The starting design was a nanobody of 113 residues, modelled against a SnoaL-like domain-containing protein from Gammaproteobacteria. Every structure described here is a prediction, and every effect on binding comes from a calculation on the interface rather than from an experiment.

Target sequence: MHQLEPAIAQFIQAHNRHDTATLVSFFDPEAVVLAQGQIWVGHAAIWCWQQQQPVNHRLEITAVRRHFGEFYLQTRWHSAANDADDCQYVFALQDGKISRLIVQTKSQTR

Starting nanobody: EVQLVESGGGVVQPGGSLRLSCVASRIISSSNAMAWYRQTPGNQRDWLATIFSDGFTPYADSVKGRFTVSRDNAKNTVYLQMNSLRPEDTALYYCRDIYNDYWGQGTLVTVSS

The two are predicted to dock like this:
């Protein structure tokens, strides 16, 4: 059982149903996403970032930790190709909205 | 606690236009995204358009180029201008404050000759 802040819970649910309008609404206008060595700043860029995510992938939360006001989510990324990759999502919130998201994918060794 | 009220629906012929309004009963934060959805009987509500506080306004492919969302913060009102209406646009139209998940009661649009 994972107790999530509302904005984070909405992010996961909206991601998994590919509901970009809902997902982006929980980010601050100046929010940043850092993923795969790239940065997306603001609603339009984050919209584009989410649209690049595979529609057949589903995030499953395996662990949640809070550390110095940030939320560290360990996730398992399921694809239609039966691959499962582990990712870490690090959320910073401000006034109930996501101000920063860092996504760190671990490379499969094989 | 915030009540959203849609208006402007009605009967219109194909090719016609309507402008919908969504008025909030209390001041809505101008930082919240506001969106329009529509629903036909037995189906889920379909997202149509969102207006974000920074002016970004994405649209669903089915309405892009025909519908325009706009916002008047002084009047606590969001608008949906619908042009080039088609029979398949017949639906109950809702506005939504996405962050708070507030919905209006809907306004009916019927496009028929």
């Amino acid at each position: 059982m994972h107790q999530l802040e509302p904005a984070i819970a909405q992010f996961i649910q909206a991601h998994n149903r590919h509901d970009t309008a809902t997902l982006v609404s929980f980010f601050d206008p100046e929010a940043v996403v850092l993923a795969q060595g790239q940065i997306w700043v603001g609603h339009a860029a984050i919209w584009c970032w989410q649209q690049q995510q595979p529609v057949n992938h589903r995030l499953e939360i395996t662990a949640v930790r809070r550390h110095f006001g940030e939320f560290y989510l360990q996730t398992r990324w399921h694809s239609a190709a039966n691959d499962a990759d582990d990712c870490q999502y690090v959320f910073a919130l401000q006034d109930g909205k996501i101000s920063r998201l860092i996504v760190q994918t671990k490379s499969q060794t094989r | 606690e915030v009540q959203l009220v849609e208006s402007g629906g009605g009967v219109v012929q194909p090719g016609g236009s309507l402008r919908l309004s969504c008025v909030a009963s209390r001041i809505i934060s101008s930082s919240n995204a506001m969106a329009w959805y529509r629903q036909t009987p037995g189906n889920q509500r379909d997202w149509l358009a969102t207006i974000f506080s920074d002016g970004f306004t994405p649209y669903a492919d089915s309405v892009k180029g025909r519908f325009t969302v706009s916002r008047d913060n002084a009047k606590n009102t969001v608008y949906l201008q619908m042009n080039s209406l088609r029979p398949e646009d017949t639906a109950l139209y809702y506005c939504r404050d996405i962050y708070n998940d507030y919905w209006g009661q809907g306004t009916l649009v019927t496009v028929s000759s």

Residues are numbered sequentially along each chain, not by an antibody numbering scheme. The nanobody sat across two helical stretches of the target. From CDR2, Phe52 lay against the target's Val24, Ser25, His43 and Trp47, while Phe56 covered His43, Ala44 and Trp47. The binder's Asp54 hydrogen-bonded to that same histidine, and its Pro58 rested on the tryptophan. The nanobody had a Trp47 of its own, in the framework, which met the target's Ala21 and Trp47.

From CDR3, Ile98 touched the target's Ala21, Thr22 and Ser25, and Arg96 hydrogen-bonded to Thr22. The binder's Tyr99 reached the target's Phe26, Gly96 and Lys97, and in CDR1 the backbone of Ser31 hydrogen-bonded to that lysine. Each round edited the best design so far, called the reference, and was compared with it.

Round 1 changed Pro58 to Trp in CDR2, and predicted affinity decreased sharply. The proline had rested against the target's Trp47, but the variant could not be placed on the target with confidence. A small, rigid ring may be all that fits beside that tryptophan, and removing a proline also frees the local backbone.

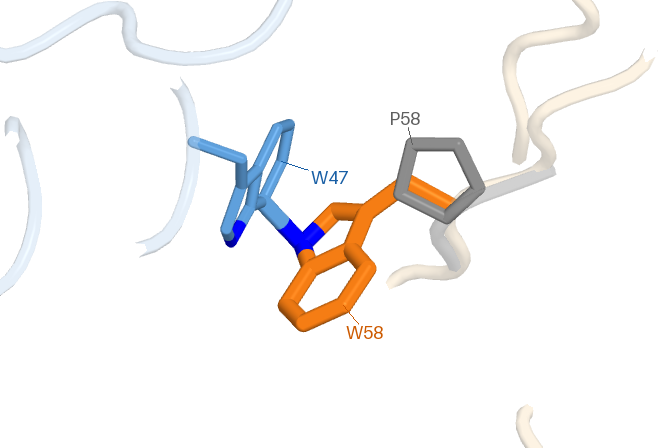
Pro58 to Trp beside the target's Trp47, with the old side chain in gray, the new one in orange and target residues in blue. Each close-up shows one of several predicted models, with close polar atoms joined by dashes; some don't hold up in repeat predictions, and the text doesn't count them.

In round 2, Phe56 to Arg in CDR2 brought a large decrease in predicted affinity. The phenyl ring had covered the target's His43, Ala44 and Trp47, whereas arginine gave no reliable model of the complex. A flexible, charged side chain is probably a poor cover for this largely aromatic patch.

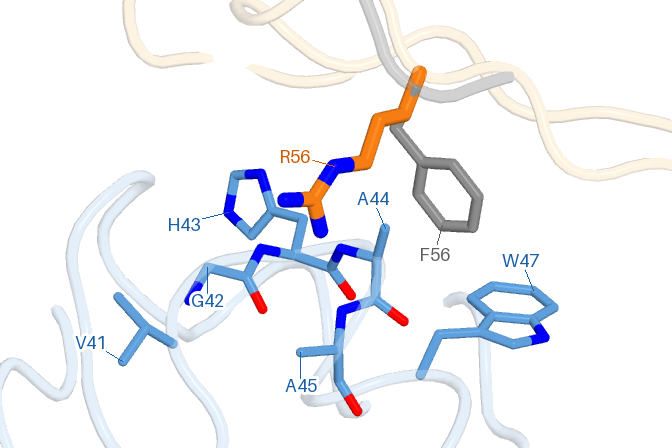
Phe56 to Arg, laid onto the earlier design's pose, with target residues including His43, Ala44 and Trp47.

Round 3 tried Phe56 to Val, and predicted affinity again decreased steeply, with no trustworthy pose. Valine is nonpolar, but it is short and branches right next to the backbone. It probably could not span the surface from the target's His43 to Trp47 as the ring had.

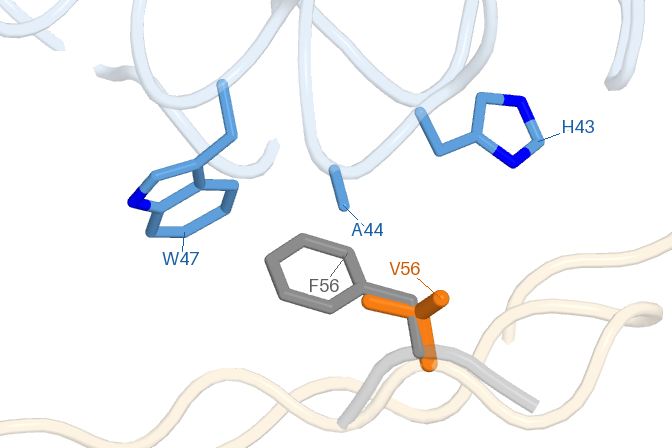
Phe56 to Val, superimposed on the earlier design's pose, near the target's His43, Ala44 and Trp47.

With Phe52 to His in round 4, predicted affinity decreased greatly. This CDR2 residue had bridged both target helices, touching Val24 and Ser25 on one and His43 and Trp47 on the other. The variant's placement was too uncertain to read contacts from, but a smaller, more polar ring would plausibly fill that space less well.

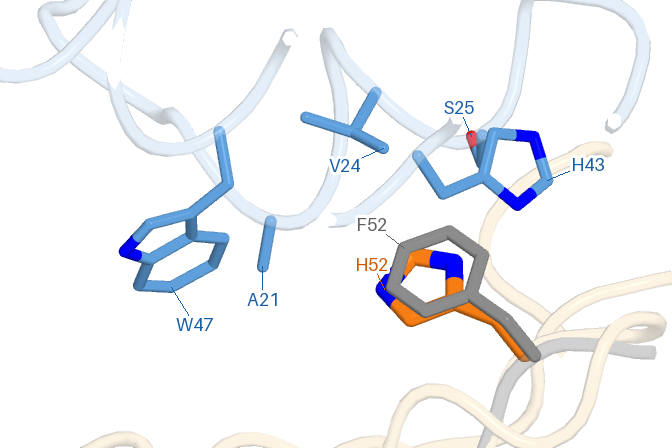
Phe52 to His among the target's Ala21, Val24, Ser25, His43 and Trp47.

Round 5 changed Phe56 to Tyr, and predicted affinity decreased. Tyrosine touched the same target residues as phenylalanine, His43, Ala44 and Trp47, so the contacts did not explain the loss. One possibility is that the added hydroxyl, which found no hydrogen-bond partner on the target, was a burden here.

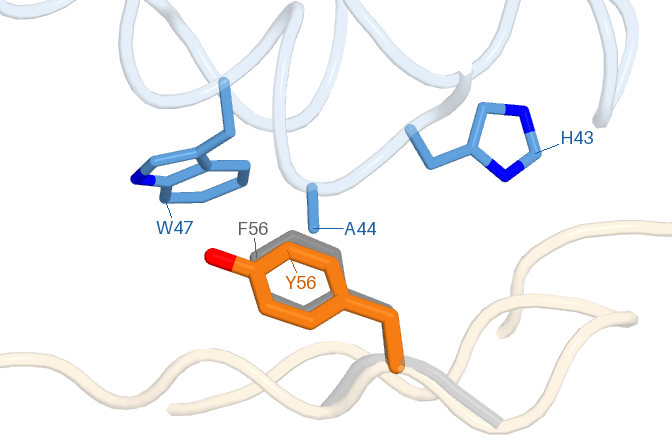
Phe56 to Tyr against the target's His43, Ala44 and Trp47.

Round 6 changed Phe52 to Tyr, and predicted affinity increased. The ring stayed against the target's Val24, Ser25 and His43, though its contact with Trp47 dropped out in this model, and the residue gained a hydrogen bond to the backbone of the target's Ala21. Unlike histidine, tyrosine kept the full six-membered ring, and unlike the hydroxyl at position 56, this one apparently had a partner within reach. The design with Tyr52 became the reference.

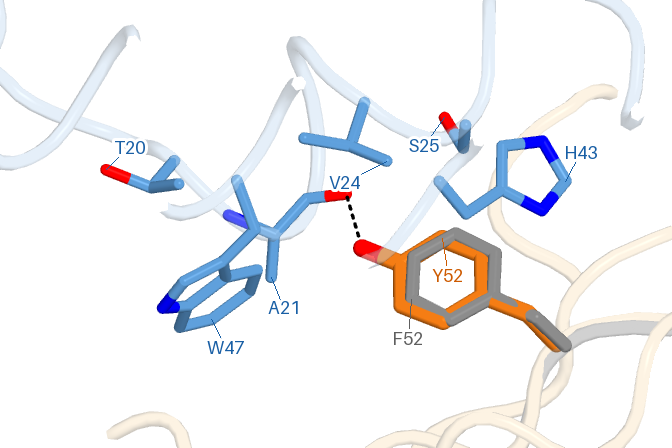
Phe52 to Tyr with nearby target residues, including Ala21, Val24, Ser25 and His43.

Ile98 to Leu, the CDR3 edit of round 7, increased predicted affinity. In the reference, isoleucine touched the target's Thr22 and Ser25, while leucine touched Ala21 and Ser25. The two side chains are the same size, so the gain probably came from shape: branching one carbon farther out may have let leucine settle more comfortably on the helix. Leu98 was carried forward alongside Tyr52.

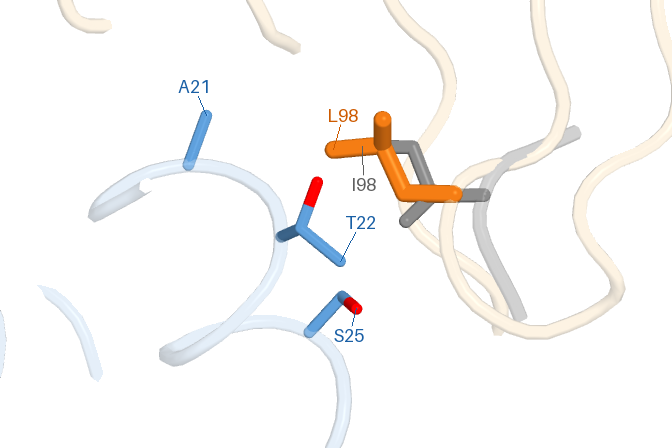
Ile98 to Leu next to the target's Ala21, Thr22 and Ser25.

In round 8, Tyr99 to Phe left predicted affinity about the same. Phenylalanine kept the packing against the target's Phe26 and Lys97 but lost the hydrogen bond to the backbone of Gly96. The ring therefore seemed to matter more than that bond, perhaps because water can serve a hydroxyl about as well. The reference kept Tyr99.

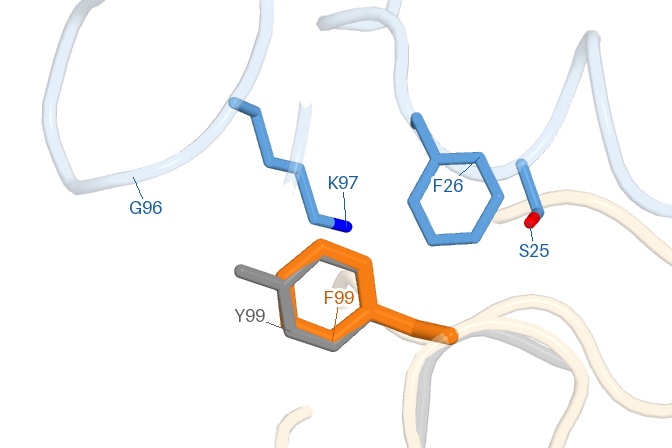
Tyr99 to Phe beside the target's Ser25, Phe26, Gly96 and Lys97.

Round 9 changed Ala33 to Leu in CDR1, and predicted affinity decreased markedly. The alanine's methyl group had sat directly against the target's Ser25, and with leucine no convincing complex emerged. The likely cause was crowding, since the binder's Tyr52 and Leu98 also gathered around that serine.

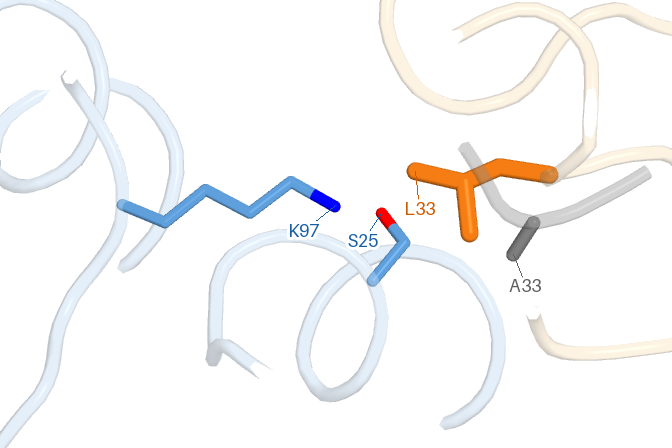
Ala33 to Leu near the target's Ser25 and Lys97.

Thr57 to Lys, in round 10, made no real difference to predicted affinity. Although this CDR2 position lay between two interface residues, neither threonine nor lysine made lasting contact with the target. The new charge presumably faced solvent, and the edit was not kept.

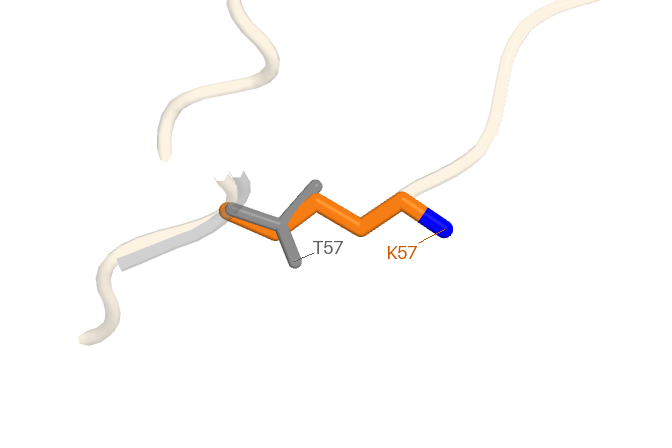
Thr57 to Lys, with no target residue close enough to be drawn.

Round 11 changed Phe56 to Met, and predicted affinity decreased. Methionine still reached the target's His43, Ala44 and Trp47, and the loss was milder than with valine or arginine. Its long, nonpolar chain could apparently span the patch, though a flexible chain may press on aromatic neighbours less effectively than a flat ring.

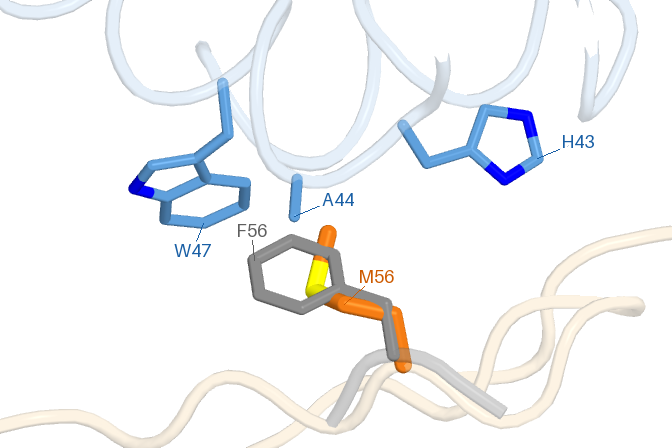
Phe56 to Met against the target's His43, Ala44 and Trp47.

After Ser53 to Ala in round 12, predicted affinity was essentially unchanged. This CDR2 serine had only grazed the target's Pro29 and His43, and alanine made no persistent contact. The binder's neighbouring Asp54 also lost its packing on Pro29, at no evident cost. The serine hydroxyl seemed to contribute little, and the reference stayed as it was.

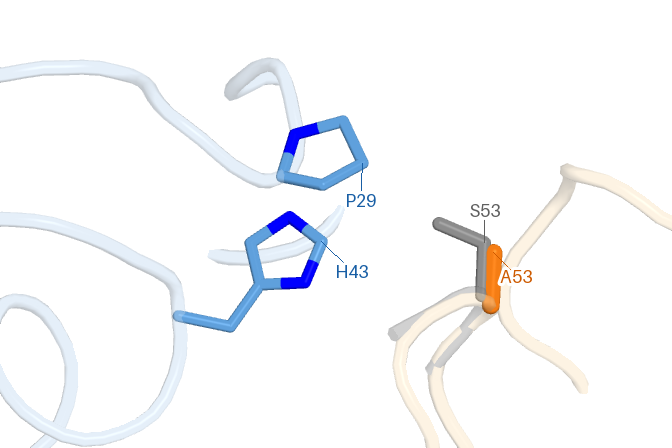
Ser53 to Ala near the target's Pro29 and His43.

Round 13 tried Pro58 to Tyr, which decreased predicted affinity by a wide margin. Tyrosine still touched the target's Trp47, while the binder's Asp54 lost contact with Pro29. That loss alone was an unlikely cause, since it had been harmless in round 12. Taken with the tryptophan variant, the result suggested that position 58 needed proline's compactness, its backbone constraint, or both.

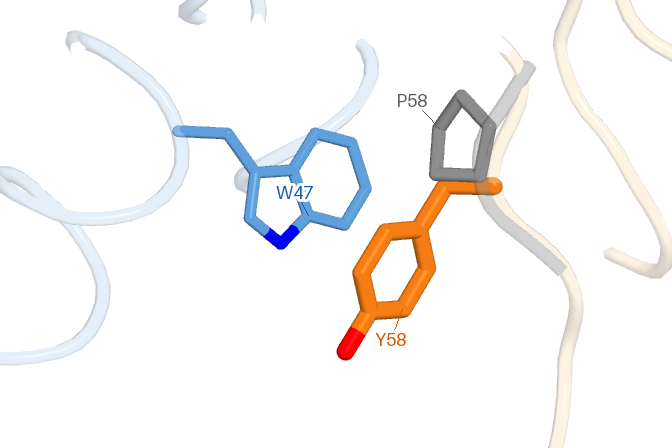
Pro58 to Tyr beside the target's Trp47.

Round 14 changed Ser53 to Ile, and predicted affinity increased. Where serine had merely brushed the target's Pro29, isoleucine packed against it, offering a nonpolar surface that alanine was presumably too short to supply. CDR1 contacts shifted too: the binder's Asn32 gained hydrogen bonds to the backbone of the target's Ser25 and Phe27 and packed against Lys97, while the binder's Ser31 lost its backbone bond to that lysine. The gain could have come from the new packing, this rearrangement, or both. Ile53 joined Tyr52 and Leu98 in the reference.

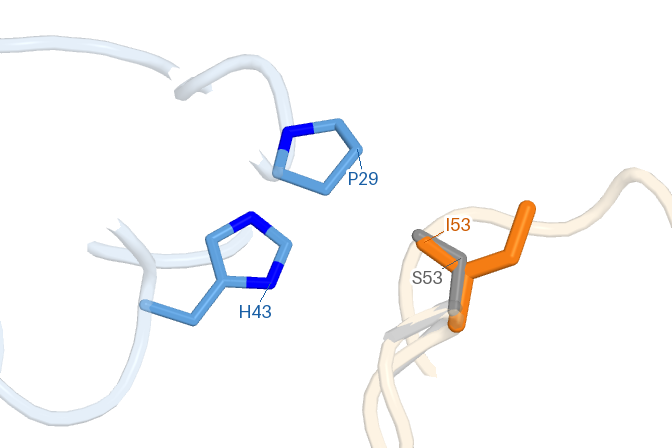
Ser53 to Ile near the target's Pro29 and His43.

In round 15, Leu98 to Phe caused a large decrease in predicted affinity. The ring touched the target's Thr22 as well as Ala21 and Ser25, but its neighbours suffered. The binder's Ala33 came off Ser25, and Tyr99 lost both its packing on the target's Phe26 and its hydrogen bond to Gly96. The bulkier side chain appeared to prop this side of the interface open.

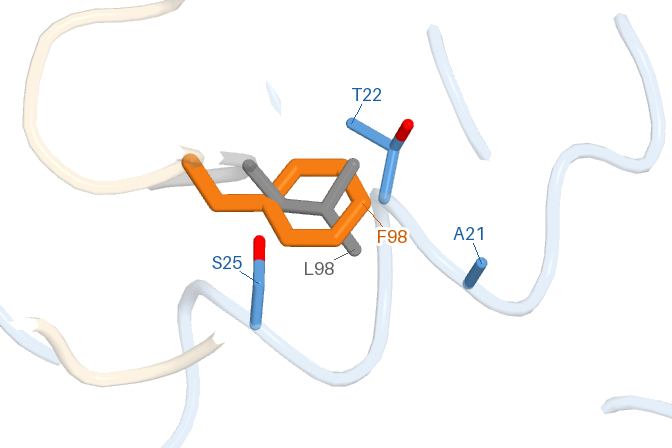
Leu98 to Phe against the target's Ala21, Thr22 and Ser25.

Predicted affinity decreased in round 16, with Tyr99 to Trp. Tryptophan lay against the target's Phe26, Gly96 and Lys97 but made no hydrogen bond to the Gly96 backbone. Phenylalanine had given up that bond without penalty, so the larger double ring was the more likely problem, perhaps fitting awkwardly where a single ring sat well.

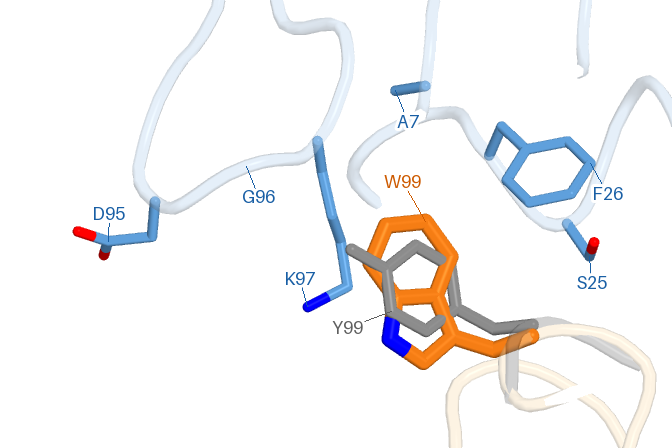
Tyr99 to Trp with surrounding target residues, including Phe26, Asp95, Gly96 and Lys97.

Round 17 changed Thr50 to Glu in CDR2, and predicted affinity decreased drastically. Threonine had made only glancing contact with the target's Ala21, yet the variant had no dependable pose. Glutamate probably pushed a longer, charged side chain into a confined and largely nonpolar spot, so a light contact did not mean there was room to spare.

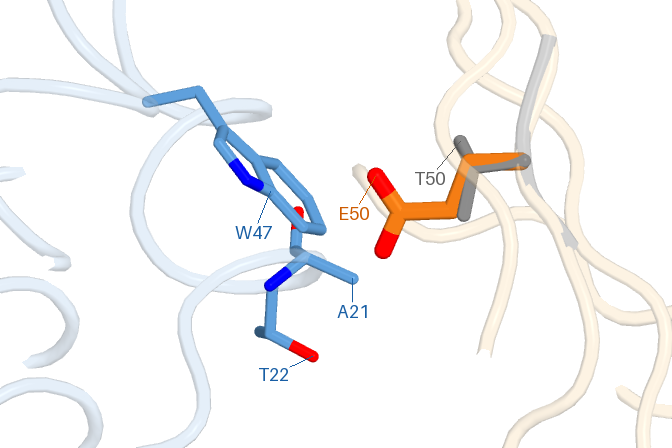
Thr50 to Glu, laid onto the earlier design's pose, near the target's Ala21, Thr22 and Trp47.

With Phe56 to Ile in round 18, predicted affinity decreased heavily. Isoleucine kept contact with the target's Ala44 but reached neither His43 nor Trp47. Elsewhere, the binder's Ile53 came away from the target's Pro29 and Leu98 from Ser25. Like valine, isoleucine branches close to the backbone, and its failure to cover the patch may have unsettled the wider interface.

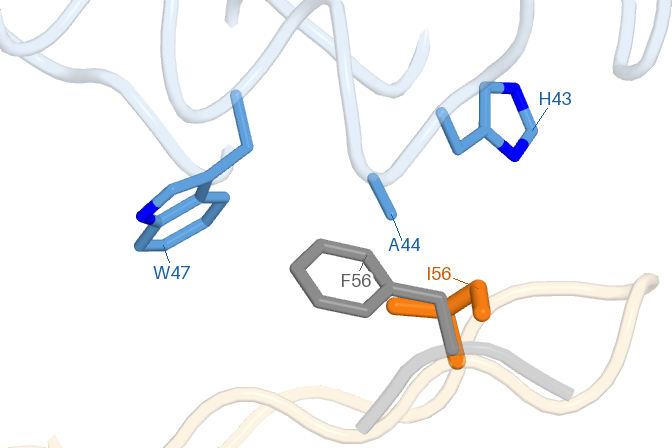
Phe56 to Ile beside the target's His43, Ala44 and Trp47.

The best design overall was the reference from round 14, carrying Phe52 to Tyr, Ser53 to Ile and Ile98 to Leu. Its predicted affinity was far higher than that of the starting nanobody, and its interface was modelled with confidence.

Final nanobody: EVQLVESGGGVVQPGGSLRLSCVASRIISSSNAMAWYRQTPGNQRDWLATIYIDGFTPYADSVKGRFTVSRDNAKNTVYLQMNSLRPEDTALYYCRDLYNDYWGQGTLVTVSS

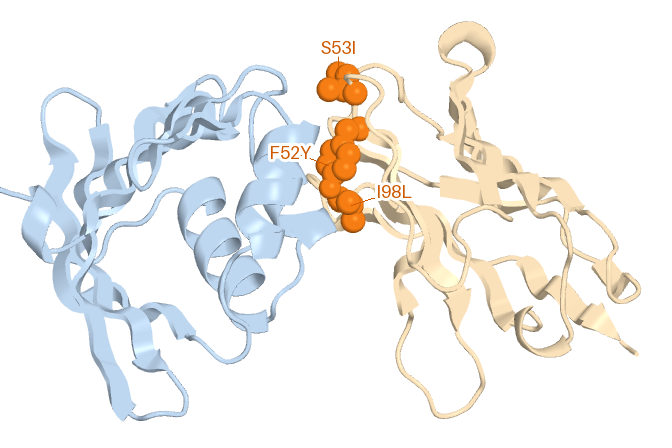
The whole final complex, with the target in pale blue, the binder in pale orange and the side chains that differ from the start as orange spheres.

Against this target, the predictions favored two aromatic anchors in CDR2. Position 52 did best with tyrosine, which in the final model lay against the target's Val24, Ser25, His43 and Trp47 and hydrogen-bonded to the backbone of Ala21. Position 56 did best with phenylalanine across the target's His43, Ala44 and Trp47, and every replacement lowered predicted affinity, most severely the charged one and those branched near the backbone.

Around those anchors, the predictions favored nonpolar side chains of the right size: isoleucine at 53 to reach the target's Pro29, leucine at 98 against Ala21 and Ser25, and a single six-membered ring at 99 against Phe26 and Lys97. The binder's Asn32, Asp54 and framework Trp47 also held contacts in the final model, though they were never varied, while position 57 accepted lysine with little effect. The things to avoid, by these predictions, were extra bulk at Ala33, Pro58, Leu98 and Tyr99, a smaller polar ring at 52, and a long, charged side chain at 50 or 56.